# Design review: an antibody Fv against bacterial pyrimidine/purine nucleoside phosphorylase

The starting design is an antibody Fv that sits against the strands and adjoining loops of a bacterial pyrimidine/purine nucleoside phosphorylase. All structures and binding changes described here are computed predictions, not laboratory observations.

Target: MDFTNATIIKKANVYFDGKVSSRTVVLPSGERKTLGFMMPGEYVFGTDAPELMELLAGQAEVRLKEEDPPKTYREGDTFSVPGKSSYSIRAITCLDYCCSYL

Starting design: VH: EVQLVESGGVVVQPGGSLRLSCAASGFSFFLAFMSWVRQAPGKGLEWVSLILTFGTSTYYADSVKGRFTISRDNSKNSLYLQMSSLRAEDTALYYCASNPTDYSVGRLYAIAVWGKGTTVTVSS VL: DIQMTQSPSSLSASVGDRVTITCQASQVIDNKLNWYQQKPGKAPKLLIYDATKLFTGVPSRFSGSGSGTDFTFTISSLQPEDIATYYCQQDGLDPQTFGPGTKVDIK

This is the structural model for those sequences.
């Protein structure tokens, strides 16, 4: 779904030497999201608040817990990450994603 | 307690093969980049290889490319180095090494955790 | 491959002296330079990362500076426990490379 009447923060968030980048959007409700892009590669991210990741395009493997095998996600899929946690992700293709901060 | 424990180092003939193992404990292995670093007797440190978290991105020093294969098994918290076509200059103490996960995003390759090493001797 | 050089190859200094070690990369590596300490018979320890940042738990007498190709590591007041070999290492370009090391002794 598209966002309407959102505030867009001009300065990008840039990670991994430019292989991952995103922009922050703030909805009229005050809800914060980031719209991001990842080049193919393997990354680790940490969370403060719980996050909901939505894949808008591409395919990834994600591992949220040491004891679980990685899971594959693709366009239309979502996954949740607990707050104050970390996860590893392999962008199999370029990824287009939306991250919601809960 | 964070630990990396290497094993598999032995005396081997030139042209031989050997597999080194490293058992990790006390940290989230699946979130760590892993490396092998070696040190020949009386010499300095030499970076050998790096593997990223899923094991699909691997990197090698030119001196070992084509002869060594790094791999990992995240279900067993284990890192491996398969060595083949061994040469006398491969004689060294081989360290298992890790990048700590307490750094900010984007800090990938600094080596904060080291094992005690396992000795490989290539002798004719 | 990027070659790393260190100077001096060895030094002796008195307790309390300021010790300076330099590291030079054959190509620009921005701030992608780390410093390690290796005491005799022990595994290396990370001291400085990203050229200037002190790793957790490392005493403040250790510091790093520089960017691009020229880097400096300093011990502001040498202590007996600082007897070791110190290595620089670049991690900005594949393959990663270590410098040859600088041996530091107490005279």
């Amino acid at each position: 779904m598209d966002f309407t009447n959102a505030t867009i923060i001009k300065k990008a968030n840039v990670y991994f030497d430019g292989k991952v980048s995103s922009r922050t959007v703030v909805l009229p409700s005050g809800e914060r999201k980031t719209l991001g892009f990842m080049m193919p590669g393997e990354y680790v991210f940490g969370t403060d608040a719980p996050e909901l990741m939505e894949l808008l395009a591409g395919q990834a493997e994600v591992r949220l817990k040491e004891e679980d095998p990685p899971k594959t996600y693709r366009e239309g899929d979502t996954f949740s990450v607990p707050g104050k946690s970390s996860y590893s992700i392999r962008a199999i293709t370029c990824l287009d994603y939306c991250c919601s901060y809960l | 307690e964070v630990q990396l424990v290497e094993s598999g180092g032995v005396v081997v003939q030139p042209g031989g093969s050997l597999r080194l193992s490293c058992a990790a404990s006390g940290f989230s292995f699946f979130l760590a980049f892993m490396s092998w670093v070696r040190q020949a007797p009386g010499k300095g440190l030499e970076w050998v290889s790096l593997i990223l978290t899923f094991g699909t991105s691997t990197y090698y020093a030119d001196s070992v490319k084509g002869r060594f294969t790094i791999s990992r098994d995240n279900s067993k918290n284990s890192l491996y180095l398969q060595m083949s076509s061994l040469r006398a200059e491969d004689t060294a103490l081989y360290y298992c090494a890790s990048n700590p996960t307490d750094y900010s995003v984007g800090r990938l390759y600094a080596i904060a955790v080291w094992g005690k090493g396992t000795t490989v001797t290539v002798s004719s | 491959d990027i070659q790393m050089t260190q100077s001096p190859s060895s030094l002796s200094a008195s307790v309390g002296d300021r010790v300076t070690i330099t590291c030079q990369a054959s190509q620009v590596i921005d701030n992608k330079l780390n410093w390690y300490q290796q005491k005799p018979g022990k595994a290396p320890k990370l001291l400085i990362y990203d050229a200037t940042k002190l790793f957790t738990g490392v005493p403040s007498r250790f510091s790093g500076s520089g960017s691009g190709t020229d880097f400096t590591f300093t011990i502001s007041s040498l202590q007996p426990e600082d007897i070791a070999t110190y290595y620089c290492q670049q991690d900005g370009l594949d393959p990663q490379t270590f410098g040859p090391g600088t041996k530091v002794d107490i005279k």

Numbering is sequential along each chain. In CDR-H2, VH T53, F54, T56 and S57 hydrogen-bond to target E42, while F54 also lies across a patch that includes target V62, P70, I89 and R90. In CDR-H1, VH F30 rests along target R63 to E66, and VH L31 covers target V44 and S86 to S88. Framework residue VH N77 hydrogen-bonds to target E66, and VL K32 forms a salt bridge with target D17.

1. Against the target, the variant with VH Y103T and VL K53T is predicted to perform better than the starting design. Neither position, in CDR-H3 and CDR-L2 respectively, holds a stable target contact before or after, so the contacts do not explain the gain. Both mutations are carried forward as the working design.

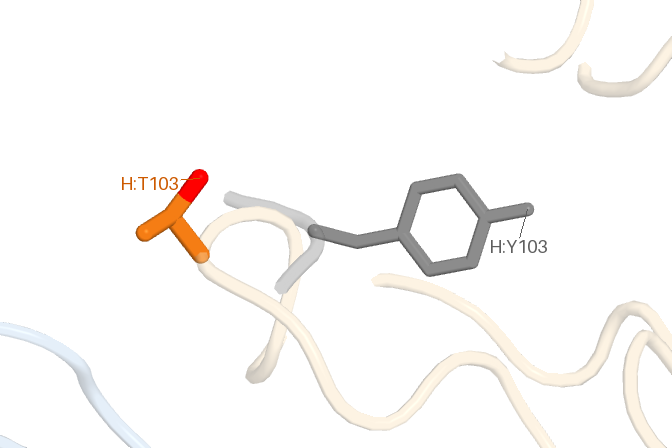
VH Y103T, with the old binder laid onto the new pose, the old side chain gray and the new orange; target residues, otherwise blue, are too distant to be drawn. Throughout, dashed lines are the polar contacts of just the one model drawn; the discussion ignores those that don't recur across predictions.

2. With VH F33V and VL K32R, modelled binding drops sharply. VL R32 keeps the salt bridge to target D17, but VH V33 gives up the contact with target F16, and VH S57 loses a hydrogen bond to target E42. Removing an aromatic pairing is a plausible cause, though neither mutation is tested alone.

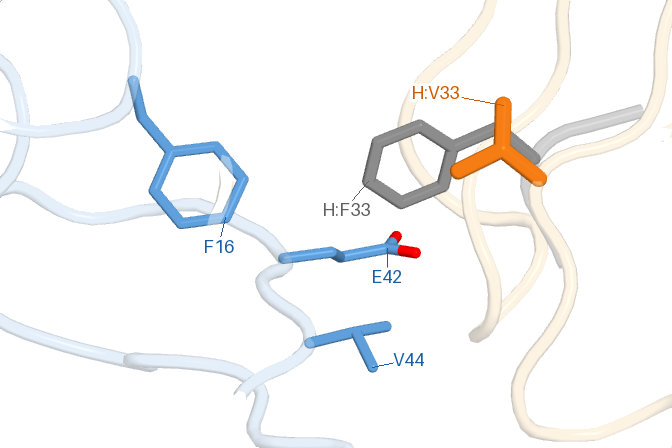
VH F33V beside target F16, E42 and V44.

3. Binding is evaluated for VH L52N with VH T53K, and the pair is predicted to hurt it badly. VH L52 lies against target E42, while VH T53 makes a backbone hydrogen bond to it and touches target S88. The variant cannot be placed reliably, so its contacts are unknown. A positive charge near the glutamate is apparently not enough.

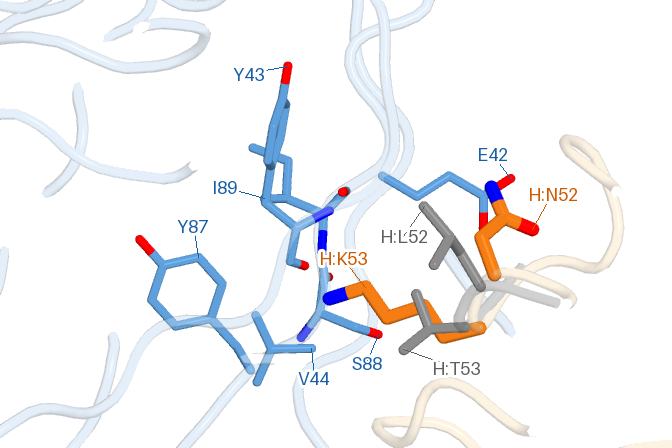
VH L52N and T53K laid onto the earlier pose, near target E42, Y43, V44 and S88.

4. VH L52G with VH T56A is expected to favor complex formation. VH G52 only grazes target E42, and VH A56 loses one hydrogen bond to it while keeping the backbone bond and the contact with target R90. VH F54 gains contact with target V62 and R63, VH F33 shifts from target F16 to E42, and VH G55 loses a backbone bond to E42. Smaller side chains may let CDR-H2 settle more favorably. Both mutations join the working design.

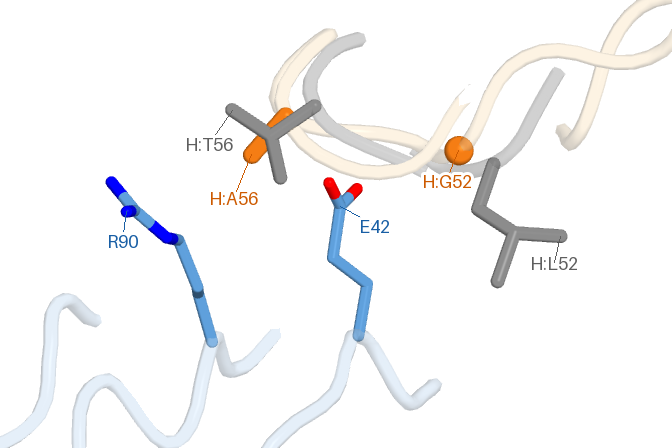
VH L52G and T56A with target E42 and R90.

5. The variant with VH S28H and VH F33I performs far worse than the working design in the prediction. VH H28 turns a marginal contact with target E66 into a hydrogen bond, and VH R107 gains a salt bridge to target D17. However, VH I33 leaves target E42, and VH T101 and T103 lose target V44 and G46 respectively. As in trial 2, a branched aliphatic residue seems a poor substitute for the ring.

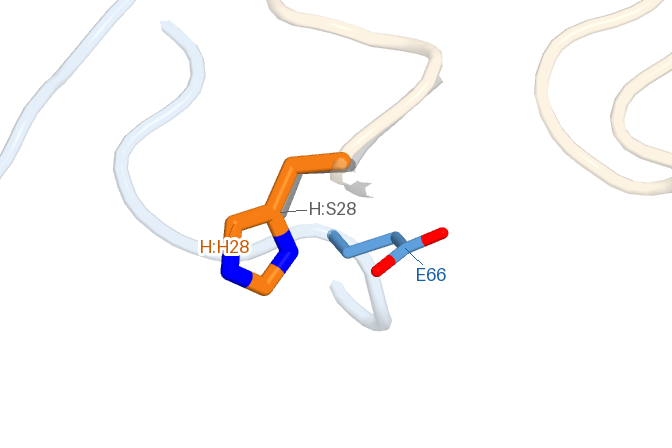
VH S28H next to target E66.

6. With VH S57T and VH I111M, computed binding rises. VH T57 keeps serine's backbone bond and packing with target E42 and adds a further hydrogen bond. VH position 111 has no lasting target contact either way, and VH L108 loses target F16. Threonine's branching may orient the hydroxyl toward the glutamate, although its share of the gain is not isolated. Both mutations enter the working design.

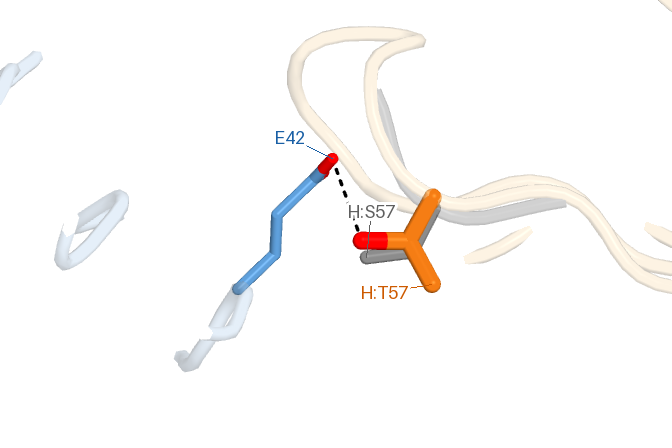
VH S57T next to target E42.

7. Evaluated together, VH T101Y and VH V105G greatly hurt predicted binding. In the working design, VH T101 nestles against target F16 and V44, and VH V105 brushes target V14 and Y15. No dependable pose emerges for the variant. Tyrosine may be too large for the site, or glycine may loosen CDR-H3.

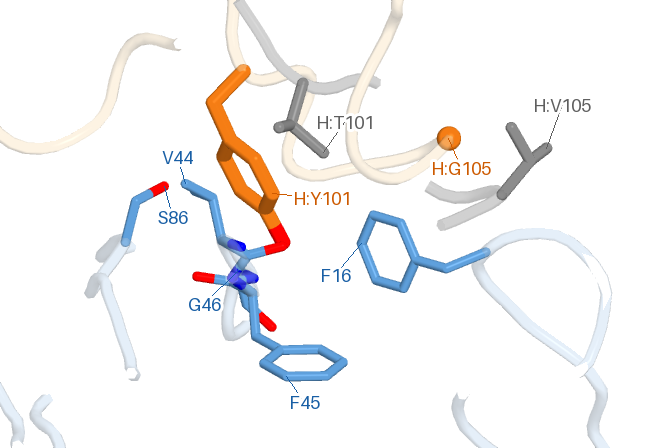
VH T101Y and V105G laid onto the earlier pose, with target F16, V44, F45 and G46.

8. VH V105G with VH R107N is predicted to strongly disfavor complex formation. Their light contacts, with target V14 and Y15 and with target F16 and D17 respectively, disappear. VH T101 also loses target F16, and VH T103 loses target F45 and G46. One or both of these peripheral residues may therefore help hold CDR-H3 in shape.

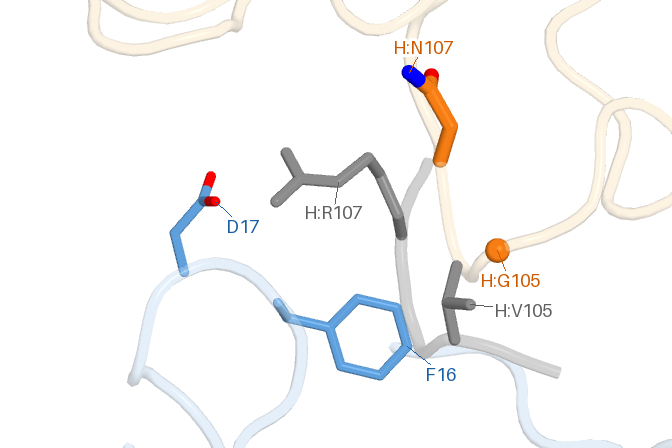
VH V105G and R107N near target F16 and D17.

9. Against the target, the variant with VH T58I and VH T101Y is predicted to do far worse than the working design. VH T58 has no regular target contact to lose, whereas VH T101 meets target F16 and V44. The variant's placement is uncertain, and suspicion falls on the tyrosine it shares with trial 7.

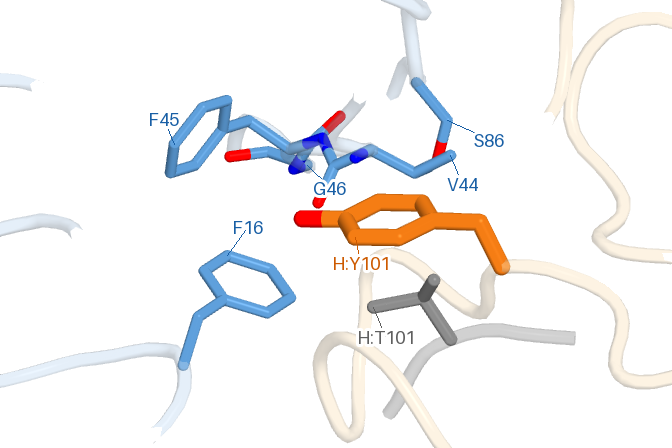
VH T101Y laid onto the earlier pose, among target F16, V44, F45, G46 and S86.

10. With VH T101Y and VH R107N, modelled binding falls steeply. The mutations replace the threonine against target F16 and V44 and the arginine skimming target F16 and D17. Again there is no trustworthy pose. This fits crowding by tyrosine, though VH R107N also appears in the unfavorable trial 8.

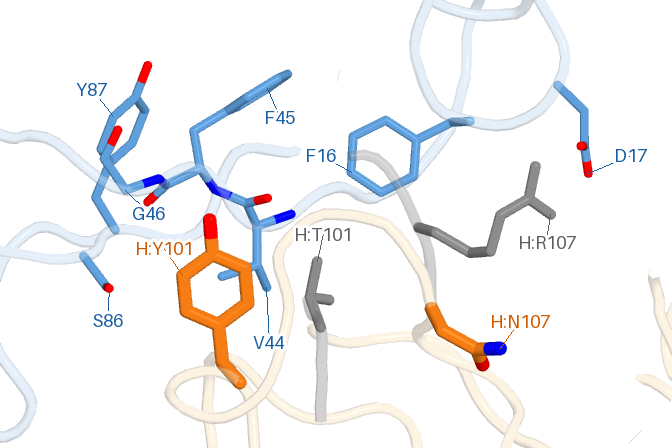
VH T101Y and R107N laid onto the earlier pose, around target F16, D17 and V44.

11. Binding is evaluated for VH F30L with VH T101V, which hurt it severely in the prediction. VH V101 preserves the contacts with target F16 and V44. VH L30 still reaches target R63 and E66 but loses L64 and K65, and VH L31 comes off target V44, Y87 and S88. A new hydrogen bond from VH S28 to target E66 does not compensate. The broad phenylalanine ring probably helps seat CDR-H1, but the valine may also contribute to the loss.

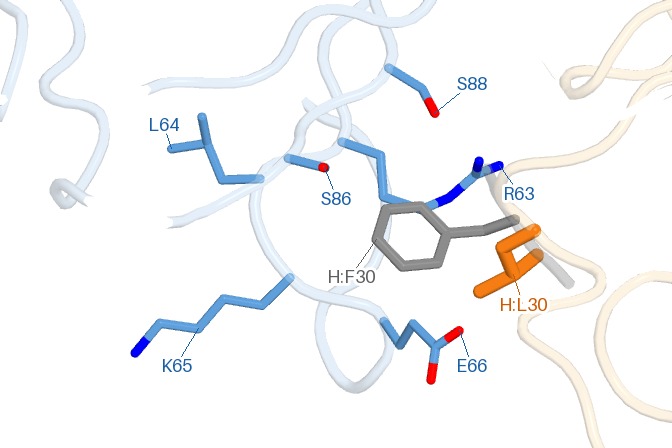
VH F30L along target R63, L64, K65 and E66.

12. VH V105Y with VH G106W is expected to weigh heavily against complex formation. VH Y105 gains packing with target Y15, as VH L108 does with target F16. However, VH W106 loses glycine's backbone-to-backbone hydrogen bond with target F16, and VH T101 and T103 leave target V44, with T101 also losing F16. The added bulk seems to keep the main chains apart.

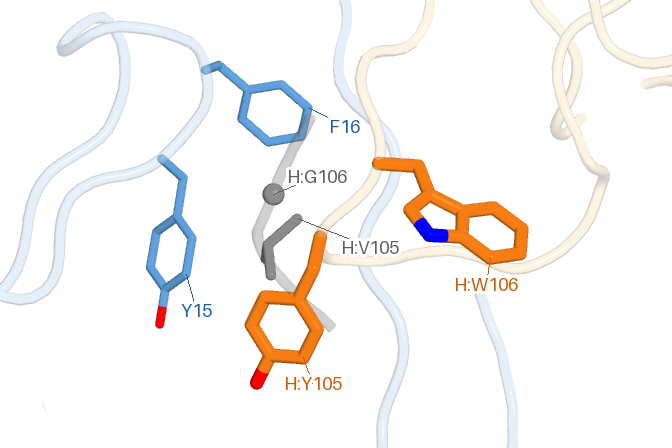
VH V105Y and G106W beside target Y15 and F16.

13. The variant with VH T53I and VH G106P is computed to perform far worse than the working design. VH I53 retains the backbone bond to target E42 but, lacking a hydroxyl, loses the other hydrogen bond. VH P106 loses the main-chain bond with target F16, perhaps because proline restricts the backbone and has no amide hydrogen. VH F30, L31 and A56 also shed contacts.

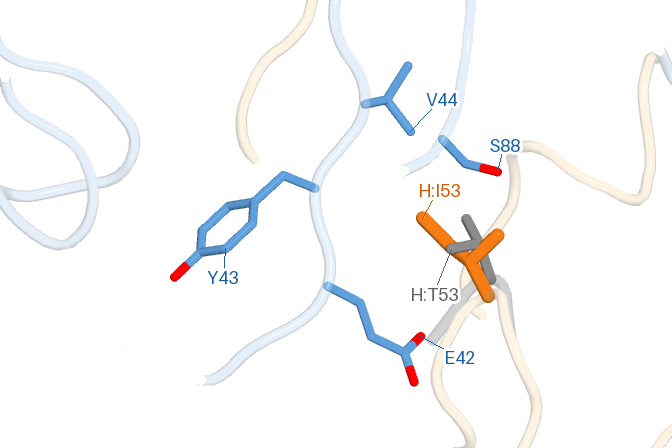
VH T53I with target E42, Y43, V44 and S88.

14. With VH T101R and VL K32R, predicted binding drops a long way. The VL salt bridge to target D17 survives, but VH R101 abandons target F16 and V44, and VH G106 loses its bond to F16. A long, charged side chain appears ill suited to this hydrophobic spot, though a cost from VL R32 cannot be excluded.

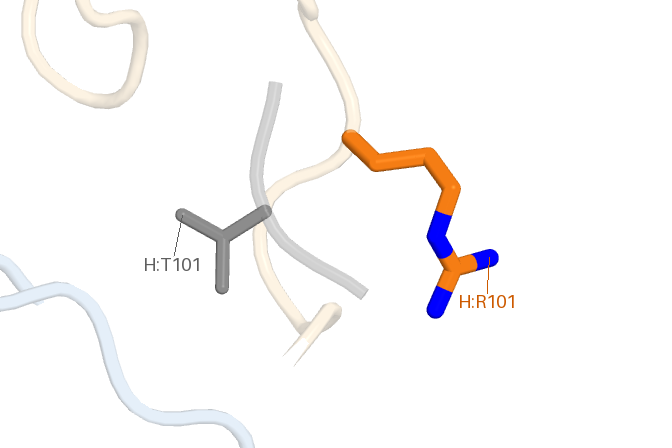
VH T101R, with the old binder laid onto the new pose and no target residue close enough to draw.

15. Evaluated as a pair, VH T101R and VH G106K greatly hurt modelled binding. VH R101 retains only a glancing contact with target V44, which VH T103 loses. VH K106 lies against target Y15 but no longer bonds to the backbone of F16. As in trial 12, new packing at Y15 does not appear to repay the displaced contacts.

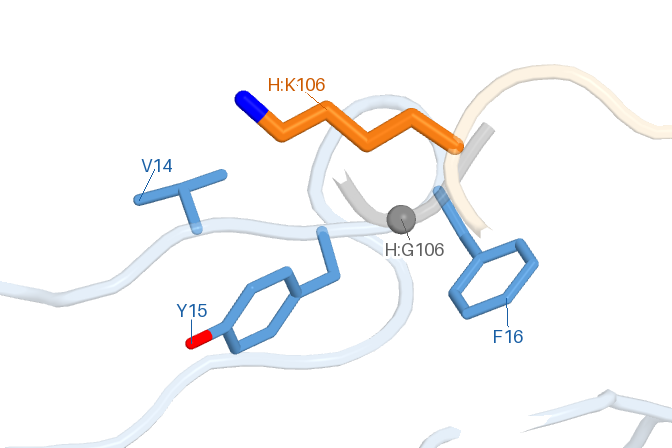
VH G106K near target V14, Y15 and F16.

16. VH T103P with VH R107L is predicted to strongly disfavor the complex. VH T103 runs along target V44, F45 and G46, whereas proline just reaches target S86. VH L107 loses the faint contacts with target F16 and D17, and the bond from VH G106 to F16 goes too. Either mutation could be reshaping CDR-H3.

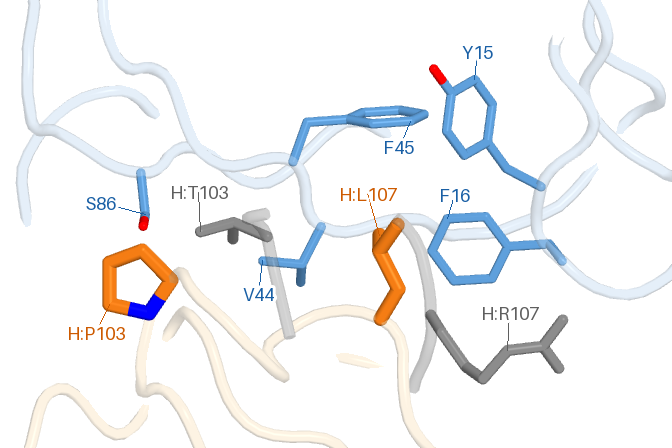
VH T103P and R107L, with the old binder laid onto the new pose, near target F16, V44, F45 and S86.

The best design overall is the working design from trial 6, carrying VH L52G, T56A, S57T, Y103T and I111M, plus VL K53T. It is predicted to bind far better than the starting design, and its interface is modelled with confidence.

Final design: VH: EVQLVESGGVVVQPGGSLRLSCAASGFSFFLAFMSWVRQAPGKGLEWVSLIGTFGATTYYADSVKGRFTISRDNSKNSLYLQMSSLRAEDTALYYCASNPTDTSVGRLYAMAVWGKGTTVTVSS VL: DIQMTQSPSSLSASVGDRVTITCQASQVIDNKLNWYQQKPGKAPKLLIYDATTLFTGVPSRFSGSGSGTDFTFTISSLQPEDIATYYCQQDGLDPQTFGPGTKVDIK

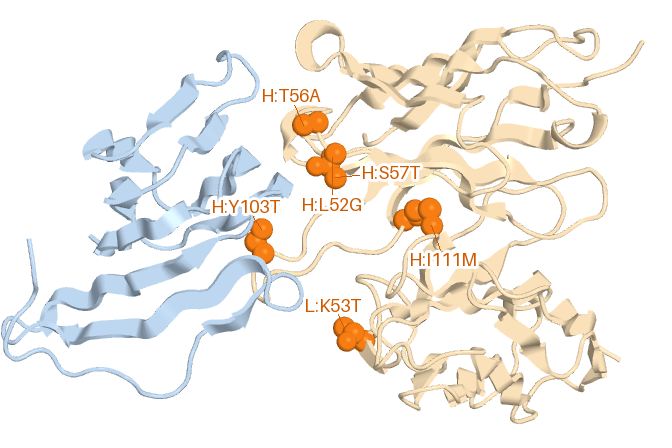
The whole final complex, with the target pale blue, the binder pale orange and side chains that differ from the start as orange spheres.

The predictions favor a compact CDR-H2 around target E42, with threonines at VH 53 and 57 for hydrogen bonding and small residues at VH 52 and 56. They favor aromatic rings at VH 30, along target R63 to E66, and at VH 33, beside E42. VH L31, F54 and N77 also carry the interface but are never varied, and VL K32 supplies the positive charge for target D17. In CDR-H3, they favor threonines at VH 101, against target F16 and V44, and VH 103, along V44 to G46, with glycine at VH 106 bonding to the backbone of F16.

Because the mutations come in pairs, these single-position preferences remain inferences. With that caveat, the predictions argue against large residues at VH 101 and 106, proline at VH 103 or 106, aliphatic replacements for VH F30 and F33, and the tested substitutions of VH T53, V105 and R107. A new contact at the rim is unlikely to help if it costs the packing at target V44 or the backbone bond to target F16.